# Side-chain substitutions in a minibinder against glutaredoxin

The target was a glutaredoxin from Pseudomonadota, possibly one domain of a longer protein: MKSVEIYTSPLCGFCHAAKRLLKQKGVEFSEVNVLTNPGRKQEMIQRANGGYTVPQIFIGETHVGGCDELYALEQAGKLDPLLAA

The starting minibinder had 92 residues: GEEEEFARDASRFISAMIREMSPELLALAIREYLRENGVDLPADMSPEELIRALEDWIDRNLGGGPRLARSLRHQAAFLRLFIRHFRRKLAQ

Modelled complex:
Amino acid sequence: MKSVEIYTSPLCGFCHAAKRLLKQKGVEFSEVNVLTNPGRKQEMIQRANGGYTVPQIFIGETHVGGCDELYALEQAGKLDPLLAA
Amino acid sequence: GEEEEFARDASRFISAMIREMSPELLALAIREYLRENGVDLPADMSPEELIRALEDWIDRNLGGGPRLARSLRHQAAFLRLFIRHFRRKLAQ
């Protein structure tokens, strides 16, 4: 099972929506709160190739993007295969 | 429907956040959200002043009602729920 990591901040409703989808799928994920871990925001930006907004979602080494991208994968039936690979 | 389910789940998440984070950290969260959206606030604002600043920002930028994209309506709803819970905490 691929590792799942999501970068978040406390007032991010998109982050809440993304986590809700992952929880609905029964996925274990780690959360990096960039407000309480300010040094981890630059890490996020580098891994996201310049993306500086939350959420940023990584499944294994794959950069999914944000909430809209995660939901698009789910709607296309592509999220489960990505998680399983 | 969908809007009610989002709000119910968000309210549970926000209640836990308000319980676990200090008022100082909650205030910082408001400042950082607004800074990321182009608003720099004076350093010496009270928690209530920060809440009002966030509320004003929501009204100006996310106040389009049903014309907003779904994700923006959800962000607005999330922030308004946060404000409601934070005010309640401050009143204790």

The site centered on the target's Pro10–Leu11–Cys12 loop and the adjoining helix carrying Gly13, Phe14, His16 and Arg20, with Leu35 and Lys41 alongside. Binder helix 1 met target Pro10, His16 and Arg20, helix 2 covered target Pro10, Leu11, Leu35 and Lys41, and helix 4 lay across the target from Leu11 to His16.

All structures and effects here came from computation, not from experiment. Each design introduced substitutions into the best binder so far, called the incumbent.

## Phe13→His

Binder Phe13, in helix 1, only grazed target Pro10, His16 and Lys19. In the Phe13→His mutant, predicted target binding was enhanced, and it became the incumbent. His13 packed against target His16, so the smaller, more polar ring probably suited that neighbor better.

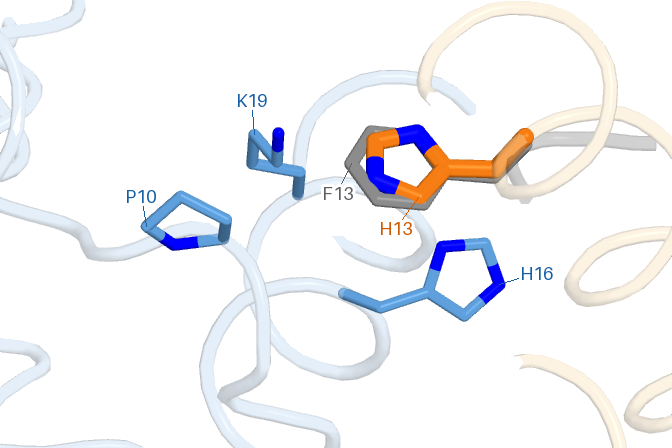
Phe13→His, with the old side chain gray, the new one orange, and target Pro10, His16 and Lys19 blue. Here and below, any dashes link polar atoms that lie close in one sampled model; some don't hold up in repeat predictions, and the text doesn't count them.

## Leu79→Trp

Binder Leu79, in helix 4, rested against target Leu11. The Leu79→Trp variant was predicted to bind far less strongly than the incumbent and was dropped. No reliable bound arrangement emerged, perhaps because an indole was too bulky for a snug contact between leucines.

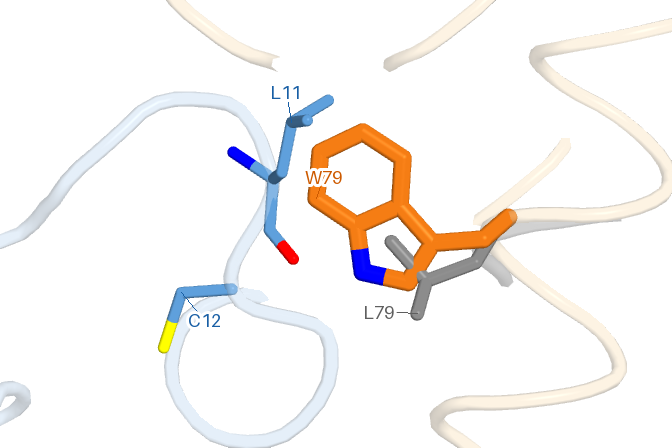
Leu79→Trp laid onto the earlier design's pose, beside target Leu11 and Cys12.

## Phe6→Gln + Phe78→Tyr

Binder Phe6, in helix 1, touched target His16, while Phe78, in helix 4, covered target Leu11, Cys12, Gly13 and His16. Once both substitutions were introduced, the design became a tighter binder in the model, and both were kept.

Tyr78 retained the ring's packing and added a hydrogen bond to the backbone of target Pro10, while Gln6 lay against target Arg20. Binder Asp9 gained a hydrogen bond to target His16, and binder His74 gained packing and a backbone hydrogen bond at target Gly13. The hydroxyl plausibly anchored the ring, though neither substitution was tested alone.

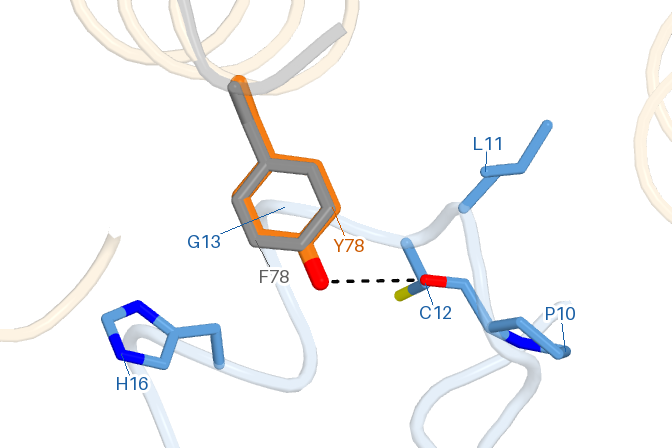
Phe78→Tyr with target Pro10, Leu11, Cys12, Gly13 and His16.

## Ile14→Val + Ile18→Val

Neither isoleucine, both in binder helix 1, made lasting contact with the target. The double mutant showed enhanced predicted binding and was carried forward. The valines made no lasting contact either, so the interface contacts did not explain the gain.

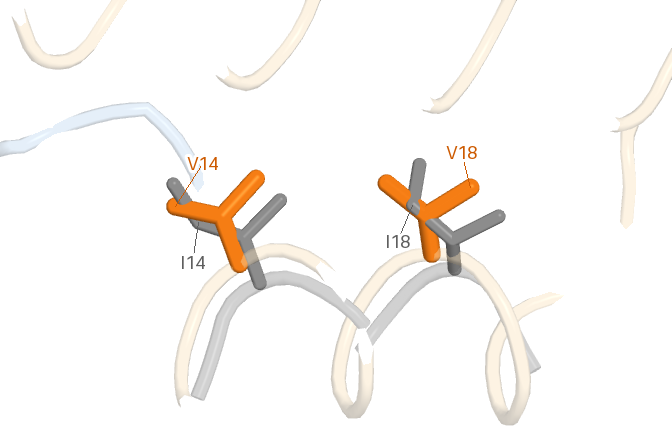
Ile14→Val + Ile18→Val, with no target residue close enough to be drawn.

## Ala29→Met + Ile30→Glu

In binder helix 2, Ala29 sat against target Pro10 and Leu11, and Ile30 just brushed that leucine. This variant was computed to bind far less strongly than the incumbent, which stayed. The complex could not be modelled with confidence. Methionine may have crowded the target loop, or glutamate may have disrupted hydrophobic packing.

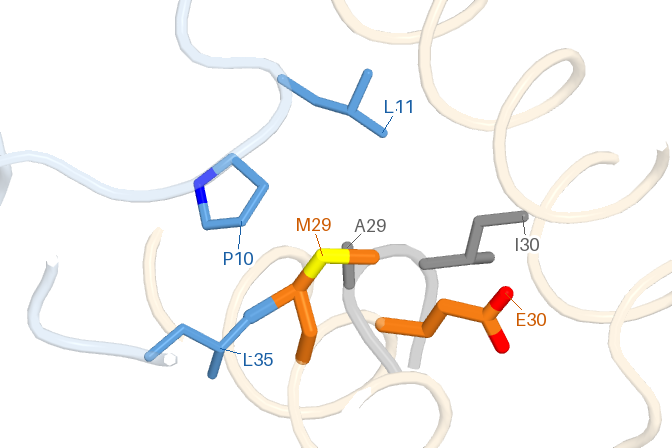
Ala29→Met + Ile30→Glu near target Pro10, Leu11 and Leu35.

## Asp9→Glu + Tyr78→Phe

Binder Asp9 hydrogen-bonded to target His16 and made both packing and a salt bridge with target Arg20, while Tyr78 bonded to the target's Pro10 backbone. With both substituted, the design became a weaker predicted binder and was set aside.

Glu9 kept only the salt bridge, and Phe78 kept its packing without the hydrogen bond. A salt bridge from binder Glu2 to target Arg20 also disappeared. Either the longer acid or the missing hydroxyl could have been responsible.

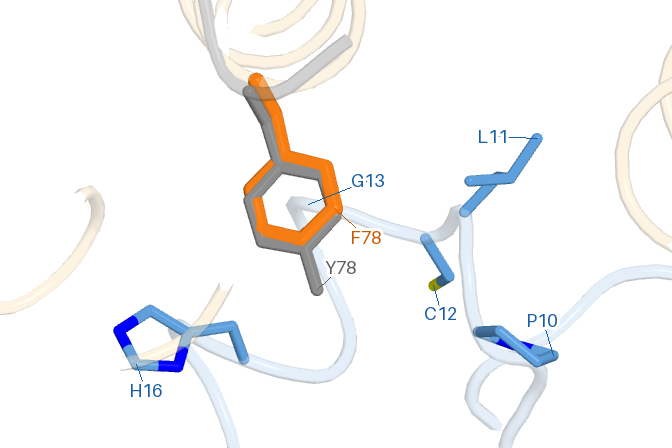
Tyr78→Phe with target Pro10, Leu11, Cys12, Gly13 and His16.

## Ala29→Trp + Glu32→Lys

Binder Ala29 faced target Pro10 and Leu11, and Glu32, a turn further along, leaned on target Leu35. Predicted binding of this mutant was greatly diminished, and it was rejected. It had no dependable placement on the target. Tryptophan probably overfilled the alanine's space, and lysine may have been repelled by target Lys41.

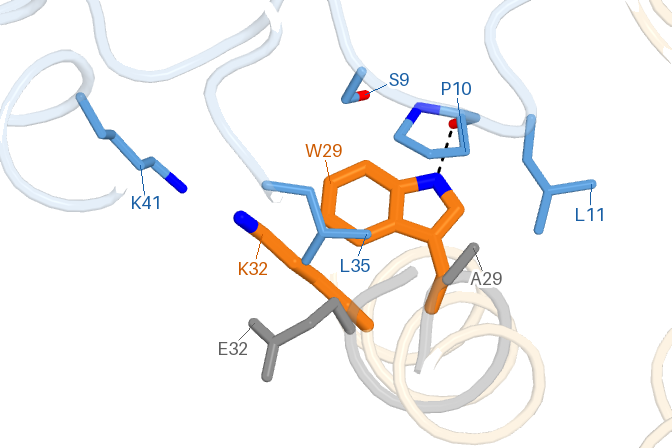
Ala29→Trp + Glu32→Lys near target Ser9, Pro10, Leu11, Leu35 and Lys41.

## Ala29→Glu

Here binder Ala29, with its methyl against target Pro10 and Leu11, was changed alone. The variant was expected to bind far less strongly than the incumbent, so alanine stayed.

Glu29 kept both contacts and added a hydrogen bond to target Asn33. However, binder Met21, Leu25 and Leu28 lost their packing with target Pro10, Thr36 and Leu35, respectively. The larger, charged side chain apparently pried this patch open, costing more than a hydrogen bond could repay.

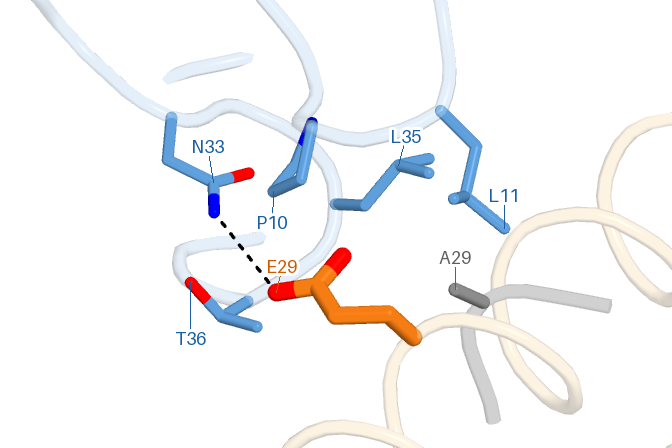
Ala29→Glu among target Pro10, Leu11, Asn33, Leu35 and Thr36.

## Ala29→Leu + Glu32→Ile

Branched hydrophobic residues replaced binder Ala29, on target Pro10 and Leu11, and Glu32, on target Leu35. Once they were introduced, the design became a much weaker binder in the model and was discarded.

The binder docked differently, with Leu29 on target Leu11, Cys12, Gly13 and His16, and Ile32 on target His16. This was the patch binder Tyr78 had occupied, suggesting that helix 2 no longer fitted its original place.

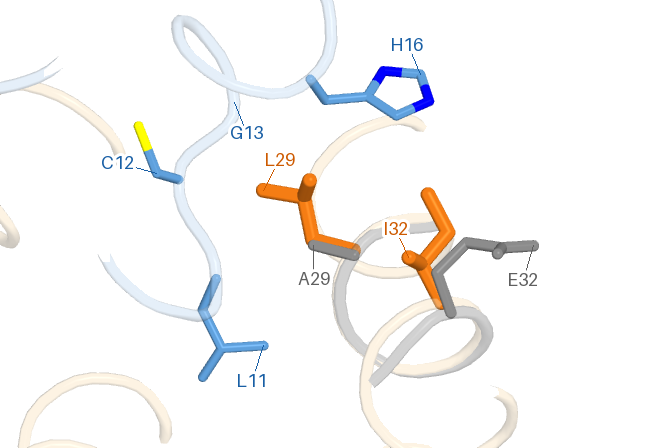
Ala29→Leu + Glu32→Ile, with the old binder laid onto the new pose, beside target Leu11, Cys12, Gly13 and His16.

## Asp9→Asn + Ala10→Asn

In binder helix 1, Asp9 linked target His16 and Arg20, while Ala10 lightly touched that histidine. The mutant's predicted binding was diminished, and the incumbent stood.

Both asparagines hydrogen-bonded to target His16, but binder Tyr78 lost its packing there, and target Arg20 lost its salt bridges to binder positions 2 and 9. Removing the charge was a likely cost, though inseparable here from enlarging position 10.

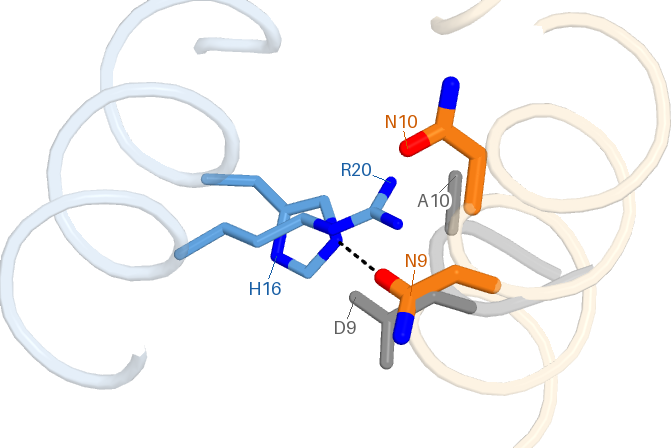
Asp9→Asn + Ala10→Asn opposite target His16 and Arg20.

## Gln6→Trp + Ala10→His

Binder Gln6 lay along target Arg20, and Ala10 skimmed target His16. The variant was predicted to bind less strongly than the incumbent and was not kept.

His10 packed against target His16, but Trp6 found no stable partner. Binder Glu2 lost its salt bridge, and binder His74 came away from target Gly13. The added bulk may have shifted how the helices sat.

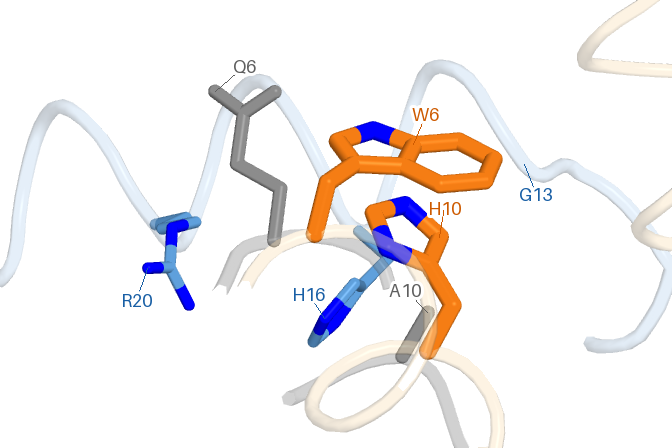
Gln6→Trp + Ala10→His near target Gly13, His16 and Arg20.

## Ala10→Lys

This design changed only binder Ala10, at the edge of target His16. With lysine in place, it became a weaker predicted binder, and alanine was retained. Lys10 packed against the histidine, and binder Arg35 came near the similarly charged target Lys41. A long cation was probably a poor match for a patch that included target Arg20.

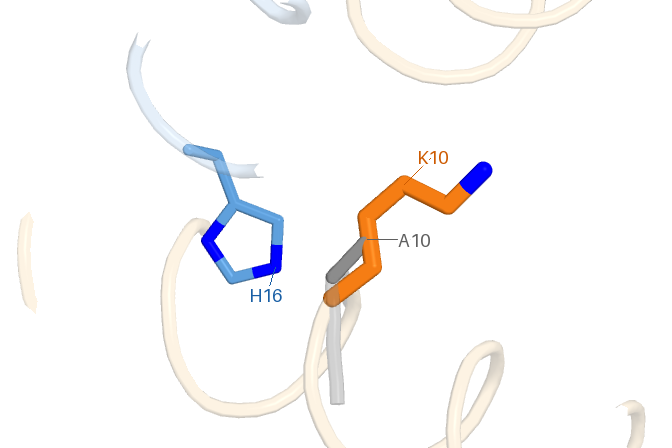
Ala10→Lys beside target His16.

## Gln6→Phe + Tyr78→Phe

The original phenylalanines replaced binder Gln6, on target Arg20, and Tyr78, bonded to the target's Pro10 backbone. Computed binding of the mutant was sharply diminished, so the incumbent remained.

Phe6 returned to target His16, and Phe78 packed without the backbone bond. The binder also lost the Glu2 salt bridge and the hydrogen bonds from Asp9 to target His16 and from His74 to target Gly13. Gln6 and Tyr78 together thus seemed to support a wider polar network.

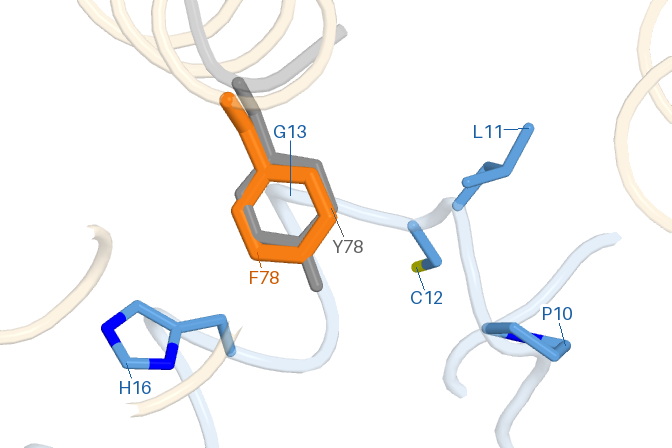
Tyr78→Phe beside target Pro10, Leu11, Cys12, Gly13 and His16.

## Ser11→Asp + Leu81→His

Binder Ser11, in helix 1, and Leu81, in helix 4, had no persistent target contacts. The variant was modelled to bind more strongly than the incumbent and replaced it.

Neither new residue engaged the target, but binder Asp9 and Ala10 now packed against target His16. Meanwhile, binder Leu25 left target Thr36, and binder Arg35 approached target Lys41. A subtle reseating of helix 1 was possible, but the contacts offered no clear cause.

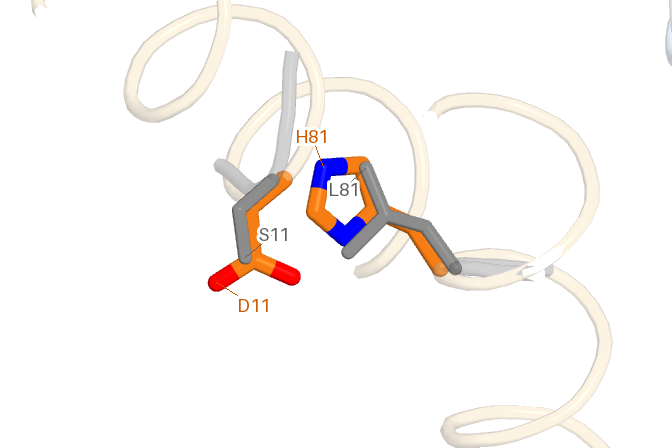
Ser11→Asp + Leu81→His, with no target residue near enough to be drawn.

## Glu32→Tyr

Binder Glu32 rested on target Leu35. Once tyrosine was introduced, the design became a weaker binder by prediction and was dropped.

Tyr32 packed against target Ser9, Val34 and Leu35 and hydrogen-bonded to target Lys41, while binder Ala10 lost its packing with target His16. The ring may have tilted the binder, or the negative charge may have been useful near the lysine.

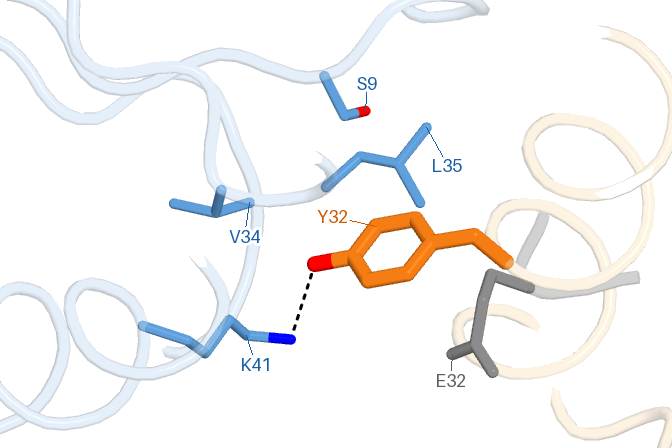
Glu32→Tyr with target Ser9, Val34, Leu35 and Lys41.

## Ala10→Thr + Ile30→Leu

Binder Ala10 sat against target His16, and Ile30 scarcely reached target Leu11. The mutant's predicted binding was diminished, and neither substitution was kept.

Both new residues made much the same contacts as before, but target His16 lost packing from binder Asp9 and a hydrogen bond from binder His74. The binder's Glu2 salt bridge went too. Threonine's branch may have crowded this cluster, though Leu30 could have contributed.

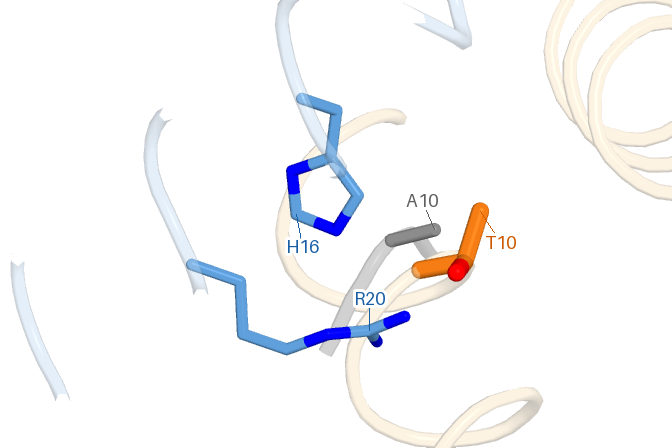
Ala10→Thr near target His16 and Arg20.

## The resulting binder

The best design carried Phe6→Gln + Ser11→Asp + Phe13→His + Ile14→Val + Ile18→Val + Phe78→Tyr + Leu81→His. It was predicted to bind far better than the start, with a confidently modelled interface.

Its sequence was: GEEEEQARDADRHVSAMVREMSPELLALAIREYLRENGVDLPADMSPEELIRALEDWIDRNLGGGPRLARSLRHQAAYLRHFIRHFRRKLAQ

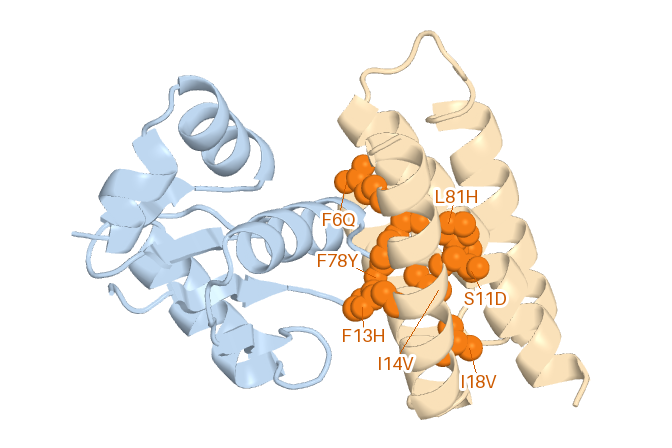
The whole final complex, with the target pale blue, the binder pale orange, and side chains that differ from the start as orange spheres.

## What this target wanted from a binder

The predictions favored close hydrophobic cover of the target loop, with binder Met17, Met21 and Ala29 on target Pro10, and binder Ala29, Tyr33, Tyr78, Leu79 and Phe82 around target Leu11. Binder His74, Gln75 and Tyr78 added hydrogen bonds to the target backbone. Tyrosine at 78 was favored together with glutamine at 6.

Target His16 and Arg20 were best served by a largely polar binder face, with histidine at 13, aspartate at 9 and a small alanine at 10. The salt bridge from binder Glu2 to target Arg20 vanished in several designs with weaker predicted binding. Near target Leu35 and Lys41, glutamate was preferred to tyrosine at binder position 32.

The predictions argued against tryptophan at binder position 79 and against enlarging Ala29 or Ala10, although only Glu29 and Lys10 tested those alanines singly. A new contact often came at the expense of existing ones, whereas two pairs of substitutions with no direct target contact improved predicted binding.